# Reading a nanobody interface on a phage head closure protein

A glutamate on a loop, just after a tyrosine and a proline, marks this site on a phage head closure protein from Bacteroidales. The sequence may be one domain of the protein, and the binder is a nanobody. All structures and binding outcomes here are computed predictions, not measurements.

Target: MRAGQLNEHIVFQELITTISETGAQRREYQDVLSIKAKRKKITTAIGDGEEAKEAFIGNTVIFQCRKYPEINEDMRIRWQGRTYGITLLDYQREDNTYIITCSKINK

Starting nanobody: QVQLVESGGGLVQAEGSLRLSCLVSGDVPNLNLMGWYRQAPGKQREFVARILLNDRTLYADSVRGRFTISKDNSKKTLYLQMGSLQPEDTAVYYCRLDNYDEYWGQGTQVTVSS

Predicted starting complex, target first:
């Protein structure tokens, strides 16, 4: 994966549980990784003889980024002011990247 | 321009300790998103330890409890304290910085004899 193909900025967040001085648990998402990523187009094939068409499926977004050891399926992604949950984290051995399928988290 | 220079490697007996240093030069506002990787002969480079944006540390399972990553922002230096070293820890250790681009140091050899 070439750096010039990574034109989106995404932030991974992880859920952190902290213990206060009184022993109370506090849970919050904290930013842990801020990187560039490529937004993948969602392509579906239709009909005989027709080429695959680019499709935009509701609140689903797909990114490709380099592999980092902190990335896991339980994280959230912030992108363009919105928060997404990871629904599929697919490792690409050939170029050491993840293809990440995300769903927007409704408030 | 960013440059990373590792030091502190060497030969040590099993169960011994070493402290690796990585000096960062250039325009780097902080040392977050830095980490250590290693490569043993004939193997692919593997993750060892990393400092995340929220200052939490992450370790490979094979080194958890034996290695400690830390930083000194005033000295622009990342450290790896390695304890309870075993022959399987023998590798070239690399410092890495992720600051929009990926930067690597030249590596420092660590050899653990039995």
């Amino acid at each position: 994966m070439r750096a010039g193909q990574l034109n989106e900025h995404i932030v991974f967040q992880e859920l952190i549980t902290t213990i206060s001085e009184t022993g109370a648990q506090r849970r919050e998402y904290q930013d842990v990784l801020s990187i560039k990523a490529k937004r993948k187009k969602i392509t579906t094939a239709i009909g005989d003889g027709e080429e695959a068409k680019e499709a935009f499926i509701g609140n689903t977004v797909i990114f490709q980024c380099r592999k980092y050891p902190e990335i896991n399926e339980d994280m959230r992604i912030r992108w363009q002011g919105r928060t997404y949950g990871i629904t599929l984290l697919d490792y690409q051995r050939e170029d050491n990247t993840y293809i990440i399928t995300c769903s927007k988290i409704n408030k | 321009q960013v440059q990373l220079v590792e030091s502190g490697g060497g030969l040590v007996q099993a169960e011994g300790s070493l402290r690796l240093s990585c000096l960062v030069s250039g325009d780097v506002p902080n040392l977050n998103l830095m980490g250590w990787y290693r490569q043993a002969p004939g193997k692919q480079r593997e993750f060892v330890a990393r400092i995340l944006l929220n200052d939490r540390t992450l370790y490979a399972d094979s080194v958890r409890g034996r290695f400690t990553i830390s930083k000194d922002n005033s000295k622009k230096t990342l450290y790896l304290q390695m304890g309870s070293l075993q022959p399987e820890d023998t590798a070239v250790y690399y410092c890495r910085l992720d600051n929009y681009d990926e930067y690597w140091g030249q590596g420092t050899q660590v050899t653990v004899s039995s």

Numbering runs sequentially along each chain, without an antibody scheme. The target's loop carries Tyr68, Pro69 and Glu70, and the neighboring strands include Glu14 and the stretch from Gln30 to Lys36. The binder's CDR2 spans both surfaces, with help from CDR1, CDR3 and framework Phe47. Each candidate is compared with its parent, the best design so far.

## Leu53Ile

What does Leu53Ile do in CDR2? Predicted binding is greatly reduced. Both side chains lie against target residues 31 to 34, and the backbone hydrogen bond with Val32 survives. The contacts do not explain the loss, though isoleucine's branch near the backbone may fit less comfortably.

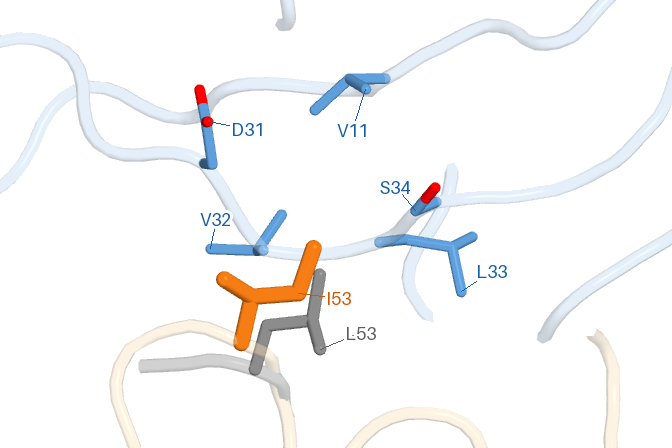
Leu53Ile beside target Val11 and Asp31 to Ser34, with the old side chain gray, the new one orange and target residues blue. Throughout, dashed lines are the polar contacts of just the one model drawn; the text follows the consensus of the predictions, so the two can differ.

## Asn54Asp + Leu58Ile + Arg96Gln + Asp98Ser

How do Asn54Asp + Leu58Ile + Arg96Gln + Asp98Ser fare across CDR2 and CDR3? The candidate is far less likely to bind, by the model, and cannot be placed reliably. In the parent, Asn54 hydrogen-bonds to target Gln30, Leu58 covers Pro69 and Glu70, Asp98 rests on Tyr68, and Arg96 grazes that ring. No single swap can be blamed.

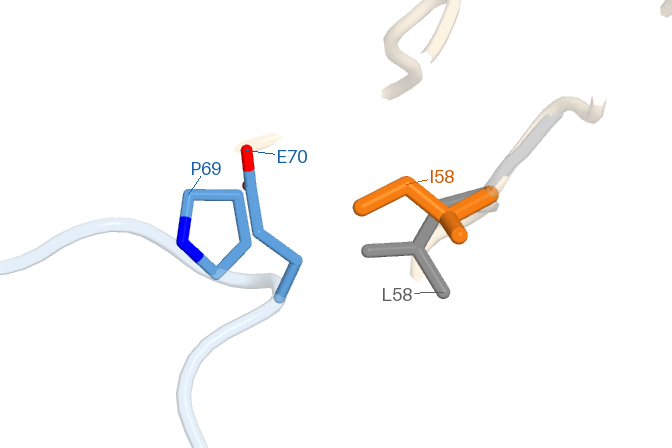
Leu58Ile near target Pro69 and Glu70, with the candidate laid onto the parent's pose.

## Arg50Pro

What follows from Arg50Pro at the start of CDR2? Predicted affinity decreases sharply, and no dependable pose emerges. Arg50 lies along target Tyr68 and Pro69 and forms a salt bridge with Glu70. Proline offers neither that reach nor that charge, and may also distort the binder's strand.

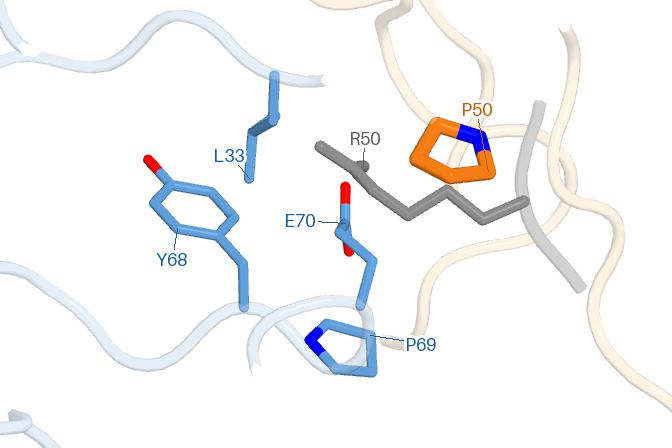
Arg50Pro with target Leu33, Tyr68, Pro69 and Glu70.

## Leu58Phe

How does Leu58Phe fare at the far end of CDR2? It is computed to be unfavorable. Leucine touches target Pro69 and Glu70, while phenylalanine keeps only Glu70. The binder's Phe47 also leaves Pro69, as its Asn32 and Leu33 gain contacts with Ser34 and Tyr68 respectively. The larger ring may nudge the binder out of position.

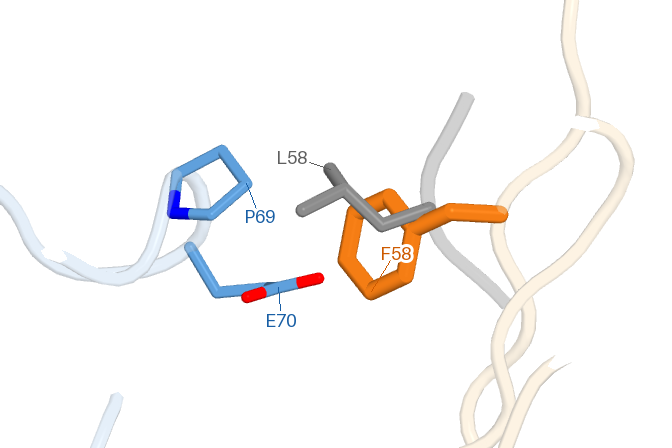
Leu58Phe beside target Pro69 and Glu70.

## Thr57Ile

What comes of Thr57Ile in CDR2? Predicted binding is improved, and this candidate becomes the parent. Neither residue touches the target consistently, although the binder's Tyr100 gains contact with Ser34. The effect is probably indirect, perhaps through the shape of CDR2.

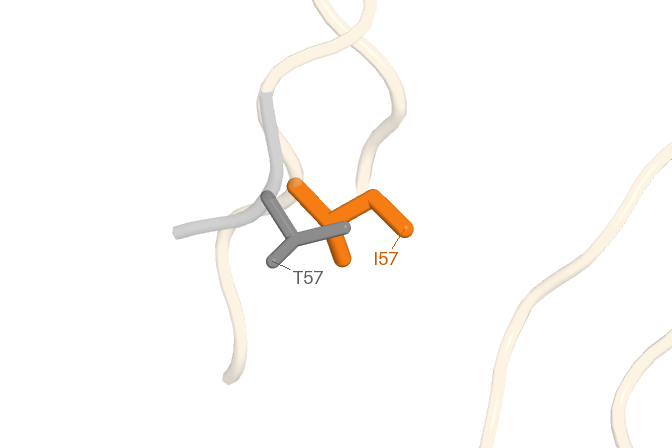
Thr57Ile, with no target residue close enough to be drawn.

## Leu58Ser + Asn99Asp + Tyr100Phe + Glu102Asp

How do Leu58Ser + Asn99Asp + Tyr100Phe + Glu102Asp act across CDR2 and CDR3? They are predicted to boost binding, and all are carried forward with Ile57. Ser58 gives up target Pro69 but donates a hydrogen bond to Glu70, a natural partner for a hydroxyl. Asp99 brushes Ser34, where asparagine had no lasting contact. Tyr100 lay against His9 and Ser34 to Lys36; Phe100 keeps His9 and makes a backbone hydrogen bond to Lys36.

Shortening Glu102 loses its salt bridge with target Arg66. Elsewhere, the binder's Asp101 loses its bridge with Lys36, and its Leu52 gains target Leu33. Those two bridges appear dispensable, but the credit belongs to the whole set.

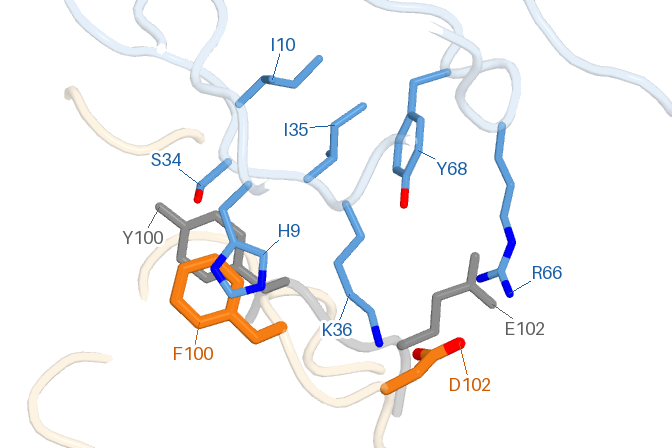
Tyr100Phe + Glu102Asp near target His9, Ser34, Lys36, Arg66 and Tyr68.

## Asp98Glu

What does Asp98Glu change in CDR3? Predicted binding is essentially unchanged, so the parent stays. Both acids touch and hydrogen-bond to target Tyr68, and the longer glutamate adds a salt bridge with Arg66. The cost of ordering a flexible, hydrated side chain may cancel that gain.

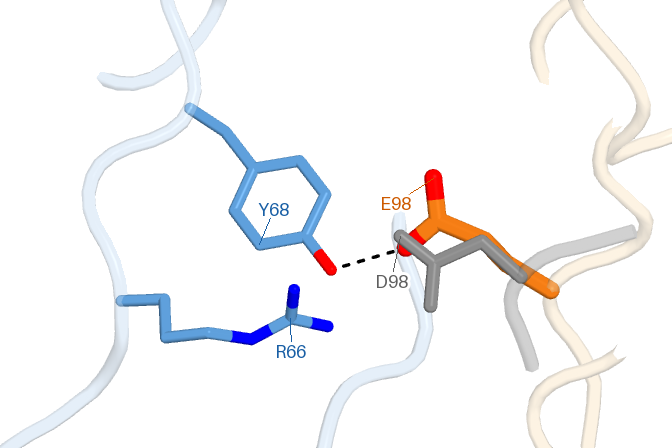
Asp98Glu with target Arg66 and Tyr68.

## Asn54Tyr

How does Asn54Tyr fare in the CDR2 turn? It is predicted to diminish binding severely, leaving the pose uncertain. Asn54 hydrogen-bonds to target Gln30 and pairs its backbone with Asp31. A bulky ring probably cannot reproduce this close polar fit.

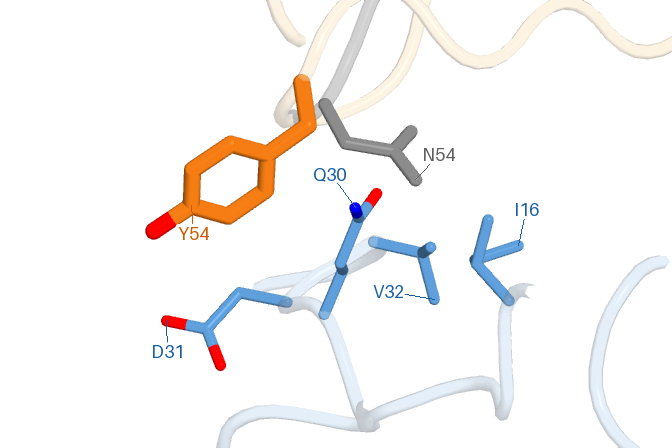
Asn54Tyr near target Ile16, Gln30, Asp31 and Val32, with the candidate laid onto the parent's pose.

## Ser58Arg

What happens with Ser58Arg in CDR2? Predicted affinity decreases. Arginine touches target Glu70 but loses serine's hydrogen bond and forms no salt bridge. The binder's Arg56 also loses its bridge with Glu14, and Leu52 leaves target Leu33. As with phenylalanine, the side chain may be too large here.

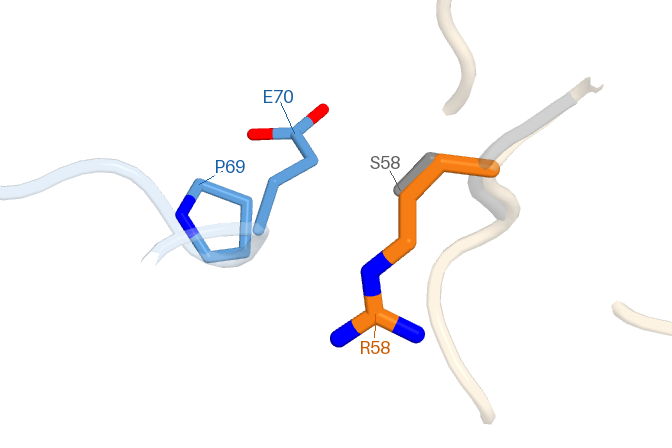
Ser58Arg beside target Pro69 and Glu70.

## Leu33Val

What does Leu33Val do in CDR1? It is computed to be strongly unfavorable. Valine still meets the target's Leu33 but trades Ser34 for Tyr68. The binder's Asn32 and Leu53 pick up Ser34, while Phe47, Arg56 and Ser58 lose packing against Pro69, Ile16 and Glu70 respectively. Leucine's length may help seat the whole interface.

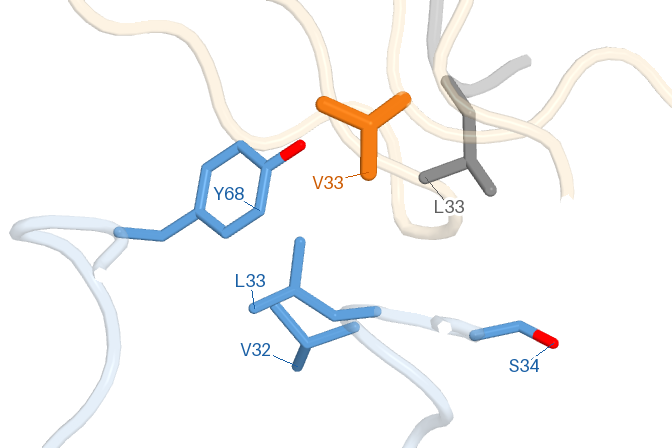
Leu33Val with target Val32, Leu33, Ser34 and Tyr68.

## Asn54Gln

How does Asn54Gln fare in CDR2? The candidate is much less likely to bind, by the model. Glutamine only skims target Gln30 and Asp31, losing both of asparagine's hydrogen bonds, and Leu52 parts from target Leu33. The amide is retained, so exact length or backbone geometry seems to matter.

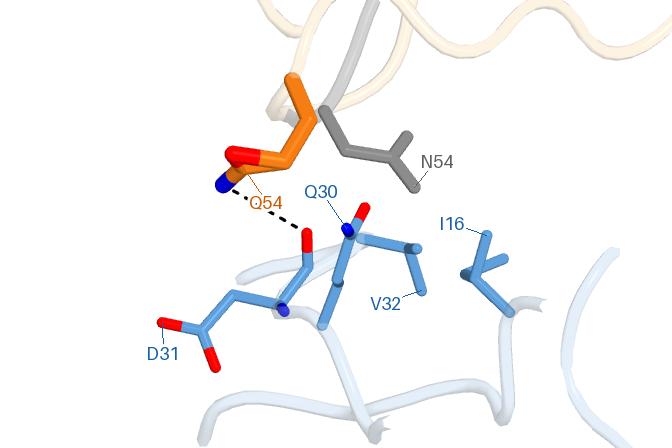
Asn54Gln beside target Ile16, Gln30, Asp31 and Val32.

## Arg50Tyr + Arg56Lys + Asp99Glu + Phe100Val

What results from Arg50Tyr + Arg56Lys + Asp99Glu + Phe100Val in CDR2 and CDR3? Predicted binding is sharply reduced, with no trustworthy pose. In the parent, Arg50 and Arg56 pair with target Glu70 and Glu14, Asp99 grazes Ser34, and Phe100 rests on His9. Losing the charge at 50 is a plausible cause, as with proline, but the effects cannot be separated.

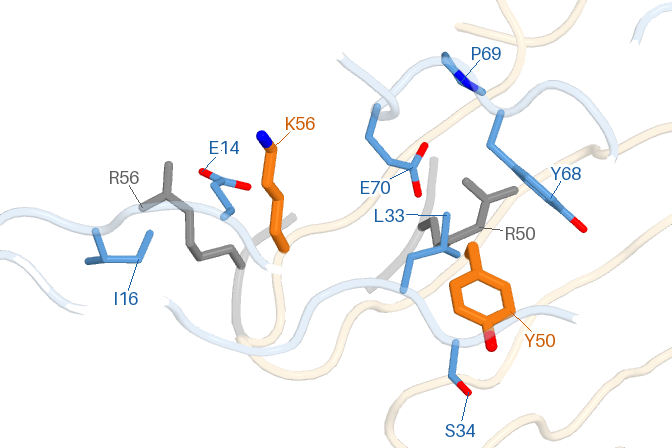
Arg50Tyr + Arg56Lys near target Glu14, Ile16, Tyr68, Pro69 and Glu70.

## Arg56Asn

What is the effect of Arg56Asn in CDR2? Predicted affinity decreases steeply. Arginine forms a salt bridge with target Glu14 and lies against Ile16. Short, neutral asparagine loses the bridge and hardly reaches Ile16, suggesting that charge and reach both matter. A new contact between Phe100 and target Lys36 does not compensate.

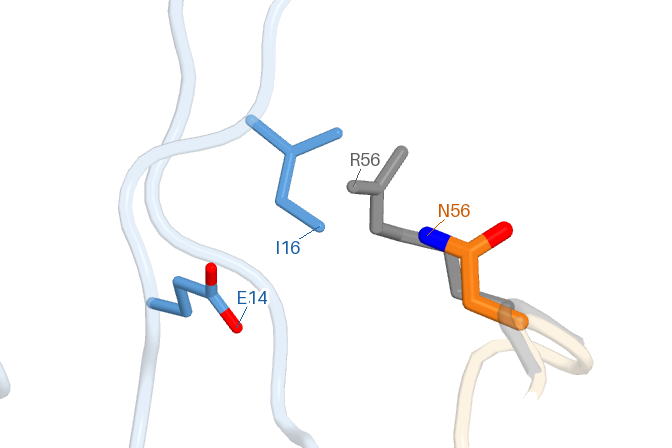
Arg56Asn with target Glu14 and Ile16.

## Phe100Trp

How does Phe100Trp fare in CDR3? It is computed to be about neutral, and the parent is kept. Tryptophan still rests on target His9 but lacks the backbone hydrogen bond to Lys36. This spot appears to accept a larger ring without rewarding it.

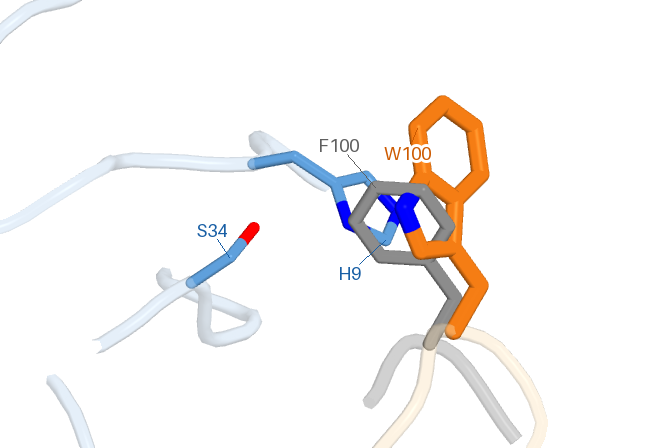
Phe100Trp near target His9 and Ser34.

## Asn54Gly + Arg56Pro + Asp98Glu + Phe100Met

What do Asn54Gly + Arg56Pro + Asp98Glu + Phe100Met do in CDR2 and CDR3? They are predicted to diminish binding greatly, and the model settles on no clear pose. The swaps remove the amide that meets target Gln30, the charge that meets Glu14 and the ring on His9. Asp98Glu, beside Tyr68, is neutral alone. Earlier single swaps make 54 and 56 the likelier causes, though neither is isolated here.

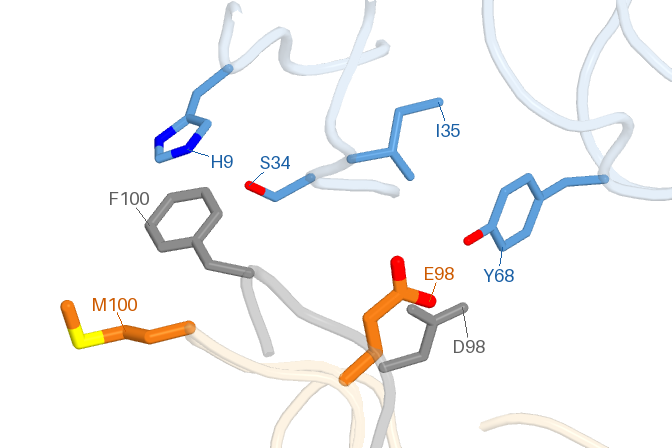
Phe100Met + Asp98Glu near target His9, Ser34, Ile35 and Tyr68, with the candidate laid onto the parent's pose.

## Leu52Arg

What follows from Leu52Arg in CDR2? Predicted binding is greatly reduced. Leucine nestles against target Val32, Leu33 and Glu70. Arginine keeps Val32 and forms a salt bridge with Glu14, but loses the other two contacts. The new charge pair apparently cannot replace compact nonpolar packing.

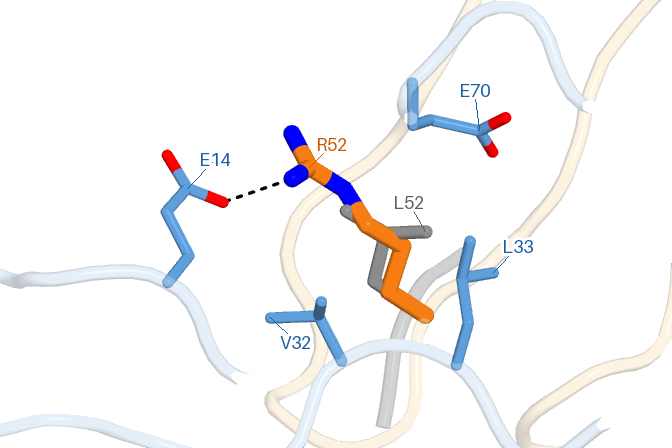
Leu52Arg with target Glu14, Val32, Leu33 and Glu70.

## What this target wants

The best design carries Thr57Ile + Leu58Ser + Asn99Asp + Tyr100Phe + Glu102Asp. Its predicted binding is greatly improved over the start, and its modelled interface is moderately confident.

Best design: QVQLVESGGGLVQAEGSLRLSCLVSGDVPNLNLMGWYRQAPGKQREFVARILLNDRISYADSVRGRFTISKDNSKKTLYLQMGSLQPEDTAVYYCRLDDFDDYWGQGTQVTVSS

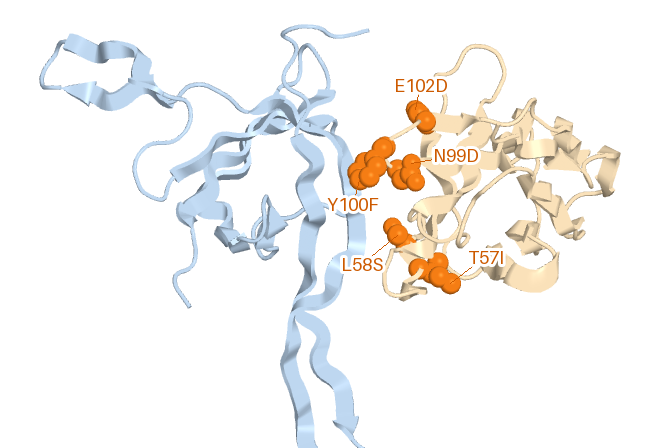
The whole final complex, with the target pale blue, the binder pale orange and side chains that differ from the start as orange spheres.

The predictions favor an interface carried mainly by CDR2. Leucines at binder positions 52 and 53, with Leu33 from CDR1, cover the target strand around Val32 and Leu33. Asn54 supplies a short amide for Gln30, while Arg50 and Arg56 supply long, positive side chains for Glu70 and Glu14. Isoleucine is favored at 57 despite having no steady contact. A small hydroxyl at 58 suits Glu70, though its benefit is seen only in combination.

CDR3 looks more tolerant: either acid serves at 98 against target Tyr68, and phenylalanine or tryptophan serves at 100 against His9. The predictions argue against bulk at 58, proline at 50, arginine at 52, a short neutral residue at 56, and even conservative swaps at 33, 53 and 54. An added salt bridge is not enough by itself to improve predicted binding.